Nanobody mutations at the interface with a Burkholderiaceae transposase

Target, a transposase from Burkholderiaceae (possibly a single domain): MLFPPLRVRMKRKPVRGTLARYEERIVEVLGEARGQRVMIRSIHPDGIERQTAVKWVNLLPLDGQLF

Starting nanobody, numbered sequentially rather than by an antibody scheme: QVQLVESGGGPVEAGGSLRLSCAASGRTSSSLLMAWFRQAPGKEREFLSVLFWSSGSPSIADSVKGRFTMSRDPAKITVYLQMNGLKPEDTAVYYCAAFDAGKPIRGPFVKGPYDWGQGTQVTVSS

The predicted pose of the binder on its target:
């Protein structure tokens, strides 16, 4: 196969500053959180920024593109 | 809509370096996401790097990590792609792209709803 699988998972917990996909958004990892989570920063309509803790296994790498 | 102008391309010998610039104007905001892509002859457009304008934290594709870096100049809405250790296979048209990070991206990152620059040619001779 010339391309990666449709959903390539993160290989390890991402560190602060990592950009990743979460659902349909590009997010920035801000640091660790409890319970196998990381804090992410997301931008929403009208430029509203949100910070939330998500399970890091639910993040996808940017270069793990879907076809 | 964001207008983008790339510059800094040209011929370079293998092992050399180039710094590409992309200046943004128009409807810019703190939610701006700026990215570099390239397209070699006969190949699909390839993602290289991206950063959020507000934080300046770049993400670099594994294929060029260690050789390419991305940065910004906060005084003018401009991003840079520093390319070191260039190889003939880096020959391509390099594109700057902009996206409102408040909007969703579905599917391949390369096919997002970007505003695109015109591209700048980089040619690496052996």
């Amino acid at each position: 196969m010339l391309f990666p699988p449709l959903r390539v998972r993160m290989k390890r917990k991402p560190v602060r500053g990592t950009l990743a996909r979460y659902e349909e958004r590009i997010v920035e990892v801000l640091g660790e959180a409890r319970g196998q989570r990381v804090m992410i920063r997301s931008i929403h309509p009208d430029g509203i920024e949100r910070q939330t803790a998500v399970k890091w296994v639910n993040l996808l790498p940017l270069d793990g593109q879907l076809f | 809509q964001v207008q983008l102008v790339e510059s800094g391309g040209g011929p370079v010998e293998a092992g050399g370096s180039l710094r590409l610039s992309c200046a943004a104007s128009g409807r810019t905001s703190s939610s701006l996401l700026m990215a570099w892509f390239r397209q070699a002859p006969g190949k699909e457009r390839e993602f290289l790097s991206v950063l959020f304008w507000s934080s300046g934290s770049p993400s670099i594709a594994d294929s060029v990590k260690g050789r390419f870096t991305m940065s910004r100049d906060p005084a003018k809405i401009t991003v840079y792609l520093q390319m070191n250790g260039l190889k003939p296979e880096d020959t391509a048209v390099y594109y700057c792209a902009a996206f409102d990070a408040g909007k969703p991206i579905r599917g391949p990152f390369v096919k997002g709803p970007y505003d695109w620059g015109q591209g700048t040619q980089v040619t690496v001779s052996s």

All structures, gains, losses and unchanged results described here were estimated by computation, not measured.

1. The first candidate combined Phe52→Val, Ser55→Arg and Ser57→Asn in CDR2, and came out behind the starting design in the prediction. Phe52 had rested against target Leu19, Ile26, Val27, Glu28 and Ile43, whereas the smaller valine reached only Leu19 and Ile43. Both serines had hydrogen-bonded to target Glu28. Asn57 lost that bond, and Arg55 formed a salt bridge instead but sat near the like charge of target Arg41, which lost its hydrogen bond to nanobody Ser54. Any of these changes could have contributed, and the starting design remained the parent.

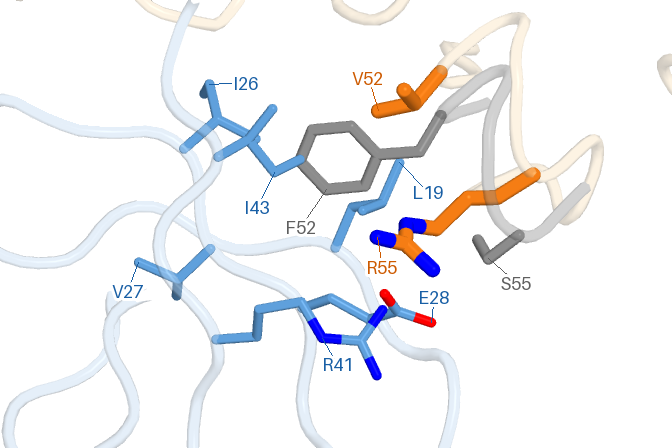
Phe52→Val and Ser55→Arg near target Leu19, Ile26, Glu28, Arg41 and Ile43, with old side chains gray, new ones orange and target residues blue. These views use one predicted model apiece and draw its polar contacts as dashes; the discussion ignores those that don't recur across predictions.

2. Ser54→Trp, Ser59→Lys and Ile105→Asn had a strongly negative predicted effect. In the parent, Ser54 hydrogen-bonded to target Arg41, Ser59 lay against target Leu19, and Ile105 met target Ile26 while pairing its backbone with target Glu24. The candidate could not be placed reliably, so its contacts were unknown. Added bulk in CDR2 and the loss of a hydrophobic side chain in CDR3 were both plausible causes.

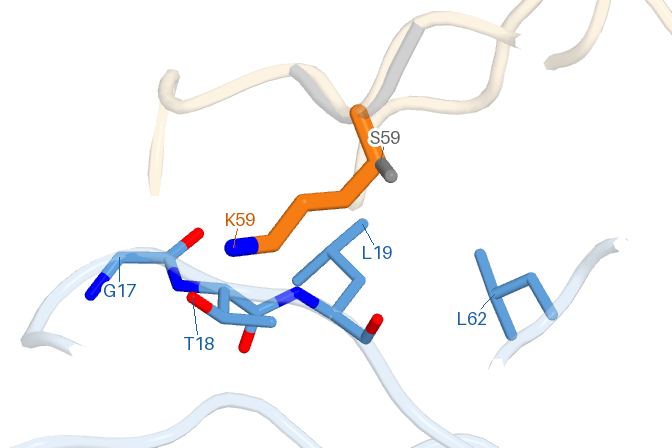
Ser59→Lys, overlaid on the parent's pose, near target Gly17, Thr18, Leu19 and Leu62.

3. With Ser54→Thr, Ser55→Ala and Phe109→Asn, the candidate fell far behind in the prediction. No dependable complex emerged. Alanine lacked the hydroxyl that Ser55 had offered target Glu28, and asparagine was a polar substitute for the ring that had touched target Ile26. Threonine kept a hydroxyl where Ser54 had bonded to target Arg41, but added a branch. Their separate costs could not be resolved.

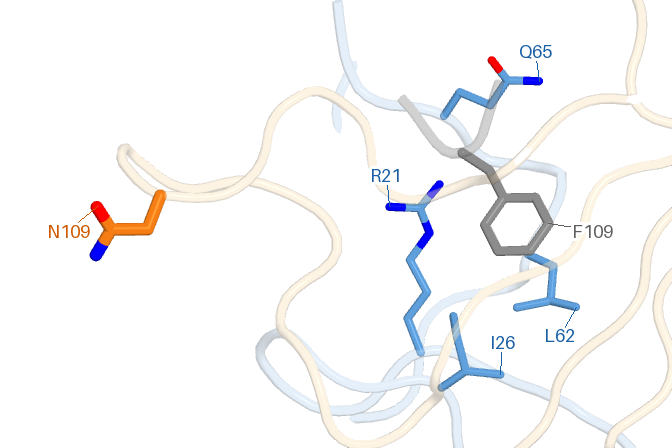
Phe109→Asn, overlaid on the parent's pose, near target Arg21, Ile26, Leu62 and Gln65.

4. The predicted effect of Phe99→Leu alone was positive, and this candidate became the parent. Neither side chain at this CDR3 position touched the target consistently. Elsewhere in the loop, Ile105 gained a backbone hydrogen bond to target Arg21, and Pro108 gained contact with target Phe67. The benefit therefore seemed indirect, perhaps because the smaller residue let CDR3 settle differently.

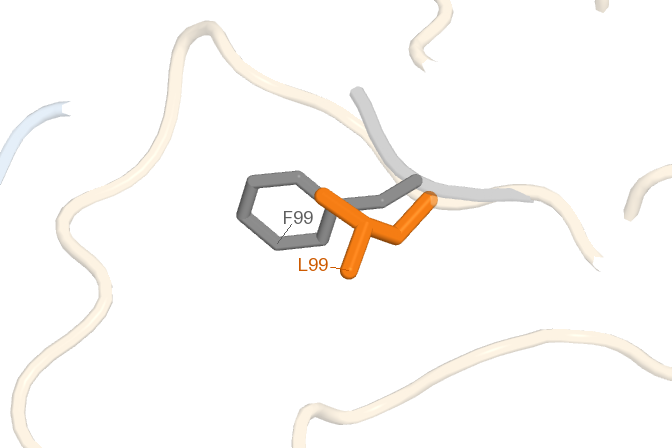
Phe99→Leu, with no target residue close enough to be drawn.

5. Ser31→Ala, Ala101→Thr and Arg106→Lys together came out behind in the prediction. Ala31 in CDR1 packed against target Ile43, which the serine had only grazed. Position 101 stayed in marginal contact with target Arg25 and Ile43, and Lys106 lay against target Glu24 as the arginine had. These contacts did not explain the decline.

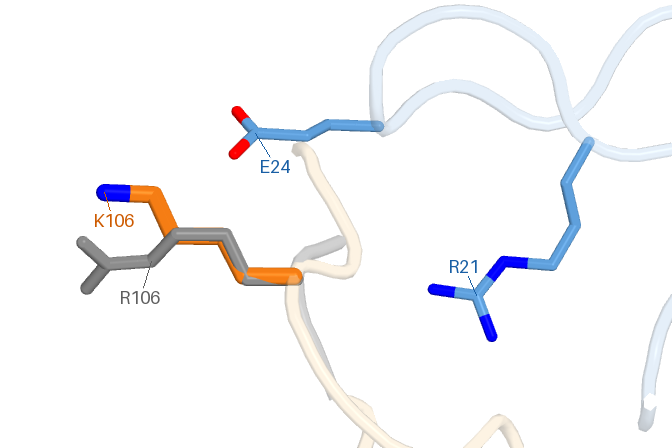
Arg106→Lys beside target Arg21 and Glu24.

6. For Phe52→Asp with Pro104→Gly, the predicted effect was large and negative. The candidate had no trustworthy placement on the target. In the parent's arrangement, aspartate would have put a charge among hydrophobic target Leu19, Ile26 and Ile43, close to the acidic Glu28. Glycine might also have loosened CDR3 where the rigid proline had rested on target Glu24.

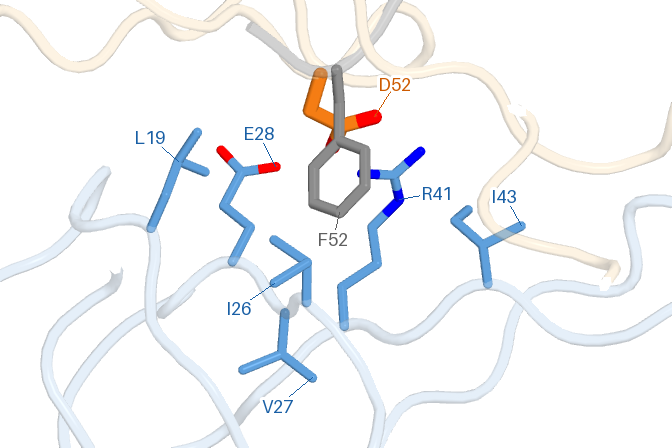
Phe52→Asp, overlaid on the parent's pose, among target Leu19, Ile26, Glu28 and Ile43.

7. Ser59→Gly finished about level with the parent in the prediction and was not kept. The serine's packing against target Leu19 gave way to faint contact with Leu19 and Leu62, while nanobody Val50 gained contact with target Leu62. The serine side chain appeared dispensable, its loss possibly offset by the new packing.

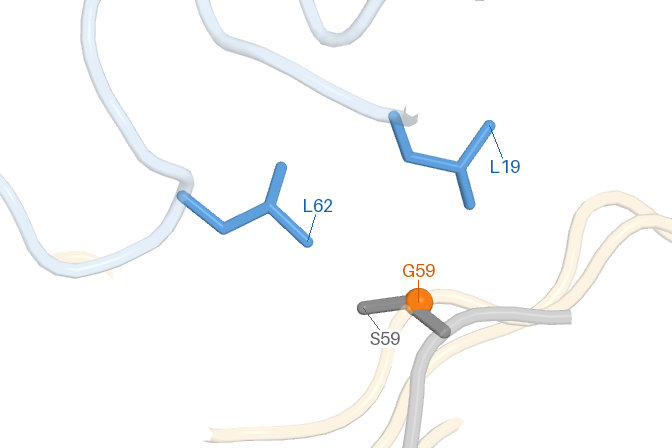
Ser59→Gly beside target Leu19 and Leu62.

8. A candidate carrying Ser31→Leu, Phe52→Thr and Ser59→Arg came out far behind in the prediction. Its position on the target was uncertain, leaving only the old contacts as a guide. The small, polar threonine probably covered little of the hydrophobic patch under Phe52. The larger Leu31 and Arg59 might also have fitted poorly near target Ile43 and Leu19, respectively.

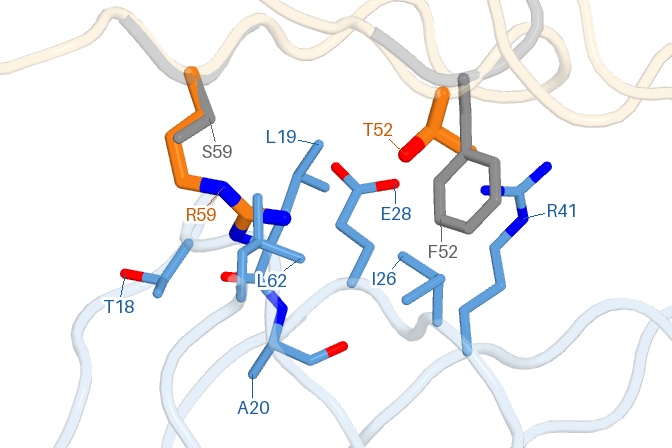
Phe52→Thr and Ser59→Arg, overlaid on the parent's pose, near target Leu19, Ile26, Glu28 and Leu62.

9. Ser57→Asn, Ser59→Arg and Gly102→Ser gave a negative predicted effect. Asn57 retained the hydrogen bond to target Glu28, and Arg59 still touched target Leu19. Ser102 kept the backbone hydrogen bond to target Arg25 and added packing against target Ile43 and His44. With nothing evidently lost, the contacts left the result unexplained.

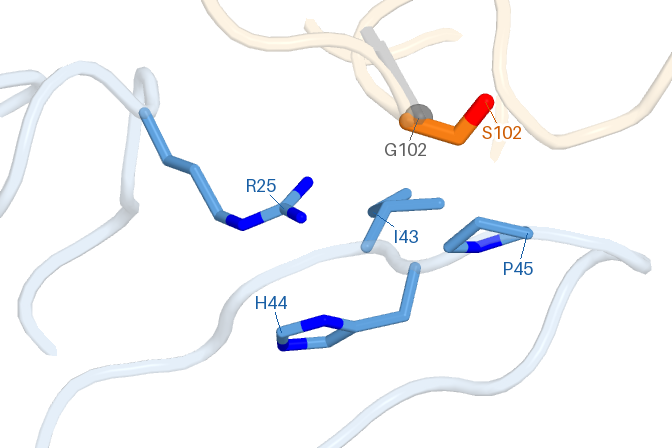
Gly102→Ser beside target Arg25, Ile43, His44 and Pro45.

10. Pairing Ser31→Gly with Ser55→Leu put the candidate behind in the prediction. Position 31 only brushed the target before and after. Leu55 lay against target Glu28 but could not replace the serine's hydrogen bond, and nanobody Phe52 lost contact with target Val27. Removing a polar partner from the carboxylate was a likely cost, although neither mutation was tested alone.

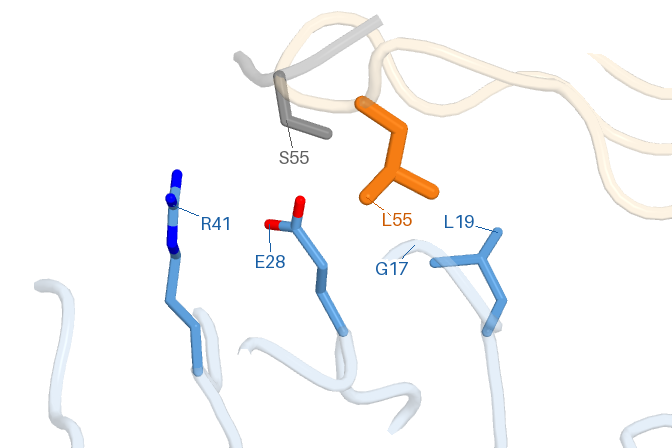
Ser55→Leu near target Gly17, Leu19, Glu28 and Arg41.

11. Phe52→Leu, Ser59→Gly and Gly102→Ser came out ahead in the prediction, and all three passed into the parent. Leu52 covered less surface than the ring but preserved hydrophobic contact with target Leu19 and Ile43. Ser102 kept the backbone bond to target Arg25 and fitted against target Ile43, His44 and Pro45. Gly59 gave up contact with target Leu19. Nanobody Val50 and Ser57 reached target Leu62 and Gly17, respectively, while nanobody Phe109 left target Ile26. Gly59 had been neutral alone and Ser102 had appeared in a losing combination, so no single mutation could be credited.

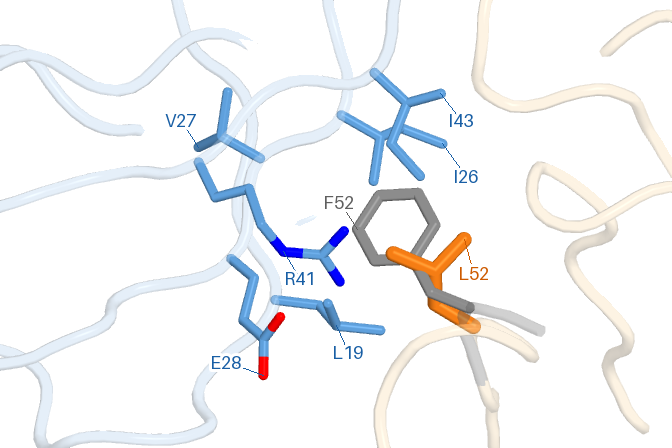
Phe52→Leu among target Leu19, Ile26, Glu28 and Ile43.

12. On its own, Lys111→Asn had a negative predicted effect. Neither residue at this CDR3 position made lasting contact with the target, and nanobody Phe109 regained contact with target Ile26. The mutation removed a positive charge, but the interface offered no clear reason for the setback.

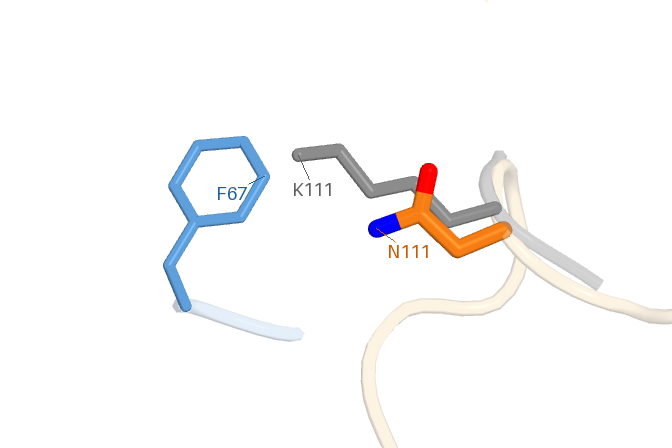
Lys111→Asn with target Phe67.

13. Pro58→Thr together with Lys111→Asn came out ahead in the prediction, and this candidate became the parent. Pro58 had made no stable target contact, whereas Thr58 formed backbone-to-backbone hydrogen bonds with Gly17 and Leu19 in a target strand. Nanobody framework residues Phe37 and Phe47 gained contact with target Phe67, and Phe47 also reached target Leu62. Nanobody Ser31, Leu33 and Val50 lost their packing against target Ile43, Ile26 and Leu62, respectively. Because Asn111 alone had been unfavorable, the comparison pointed to Thr58. Replacing proline supplied a backbone NH and more conformational freedom, which probably allowed CDR2 to pair with the strand.

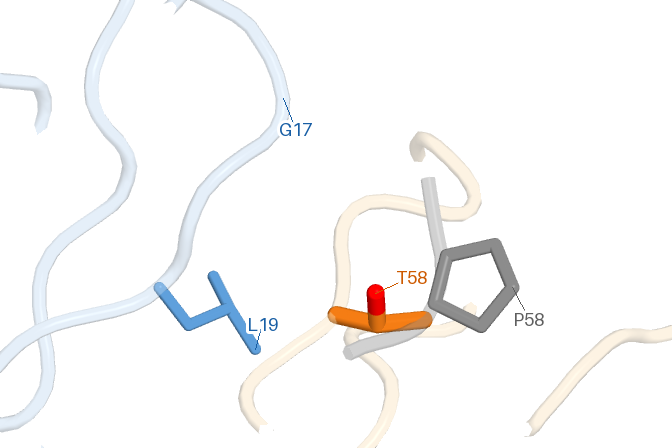
Pro58→Thr beside target Gly17 and Leu19.

14. The predicted effect of Gly59→His with Phe109→Trp was negative. Where glycine had only skimmed the surface, His59 met target Leu62 and hydrogen-bonded to target Asp63. Nanobody Asp62 also gained a backbone bond to target Asp63, though this brought like charges together. Position 109 switched from target Phe67 to Gln65, nanobody Phe47 and Leu99 lost Phe67 too, and Phe47 left target Leu62. Disruption of this hydrophobic cluster may have outweighed the new bonds.

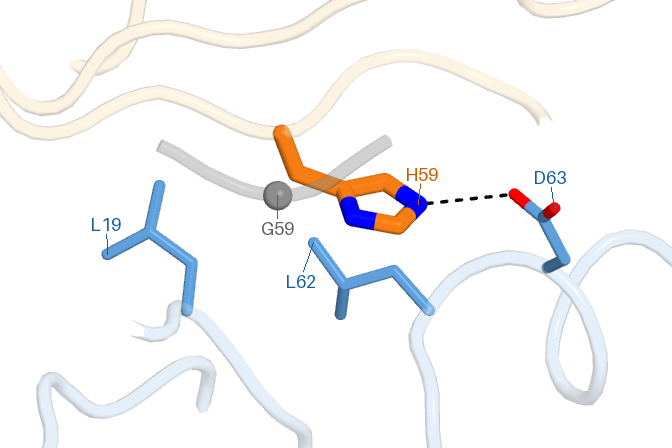
Gly59→His near target Leu19, Leu62 and Asp63.

15. Ser55→Arg and Ser102→Ala left the candidate behind in the prediction. Arg55 again exchanged a hydrogen bond to target Glu28 for a salt bridge while approaching the positive target Arg41. Ala102 held the backbone bond to target Arg25 but no longer reached target Pro45. Nanobody Ser31, Leu33 and Val50 recovered their earlier contacts, whereas Phe37 and Phe47 lost target Phe67 and Leu52 lost target Glu28. Charge repulsion and lost packing were both possible causes.

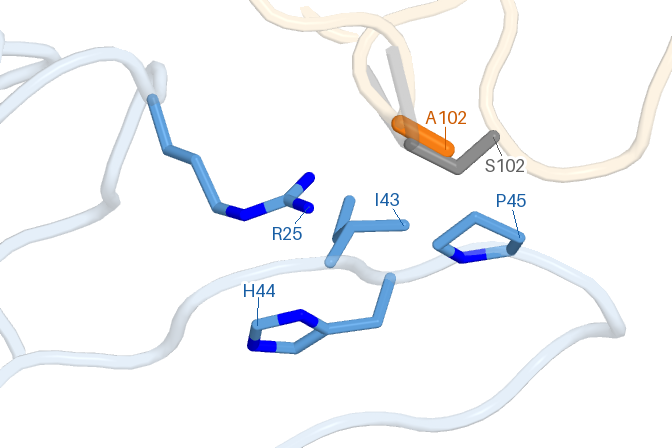
Ser102→Ala beside target Arg25, Ile43, His44 and Pro45.

16. Gly59→Asp, as a single mutation, had a negative predicted effect. Like glycine, aspartate made only glancing contact with target Leu19 and Leu62. Nanobody Leu33 regained target Ile26, but Phe47 and Leu99 lost target Phe67, and Leu52 lost target Glu28. An unpaired charge beside the target's leucines may have been unfavorable and disturbed the surrounding fit.

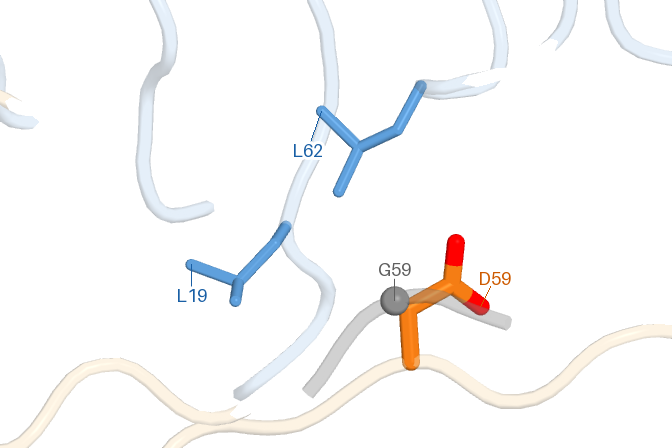
Gly59→Asp beside target Leu19 and Leu62.

The best design was candidate 13, which carried Phe52→Leu, Pro58→Thr, Ser59→Gly, Phe99→Leu, Gly102→Ser and Lys111→Asn. It came out far ahead of the starting nanobody in the prediction, with a confidently modelled interface.

Final nanobody: QVQLVESGGGPVEAGGSLRLSCAASGRTSSSLLMAWFRQAPGKEREFLSVLLWSSGSTGIADSVKGRFTMSRDPAKITVYLQMNGLKPEDTAVYYCAALDASKPIRGPFVNGPYDWGQGTQVTVSS

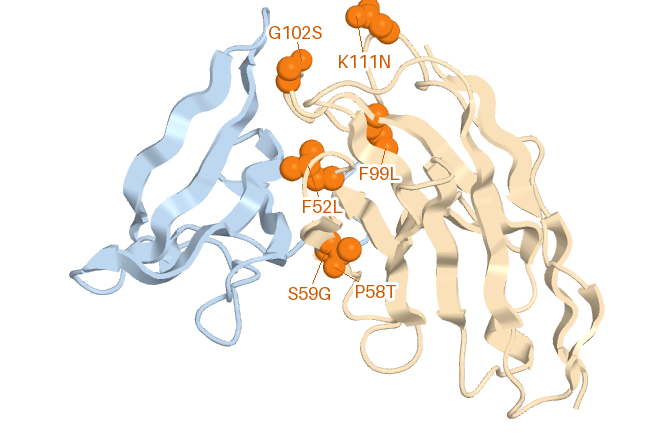
The final complex, with the target pale blue, the nanobody pale orange and the side chains that differ from the start as orange spheres.

Against this target, the predictions favored backbone pairing supported by hydrophobic packing. Nanobody Thr58 paired with target Gly17 and Leu19, while nanobody Ile105 paired with target Glu24 and rested against Ile26. Position 52 suited a sizeable hydrophobic side chain, leucine or phenylalanine, over target Leu19 and Ile43. Nanobody Phe37, Phe47, Leu99 and Phe109 formed a nonpolar cluster around target Phe67. Small residues completed the preferred interface: serines at 55 and 57 to hydrogen-bond to target Glu28, glycine at 59, alanine at 101 against target Ile43, and serine at 102 beside target Arg25, Ile43, His44 and Pro45.

The predictions argued against proline at nanobody position 58 and aspartate at 59. With less certainty, because the mutations came in combinations, they also disfavored small or polar residues at 52, bulky ones at 59, asparagine at 105 or 109, tryptophan at 109, and replacement of Ser55, including by an arginine that would sit near target Arg41. An added salt bridge or hydrogen bond did not bring a predicted gain when packing around target Phe67 was lost along with it.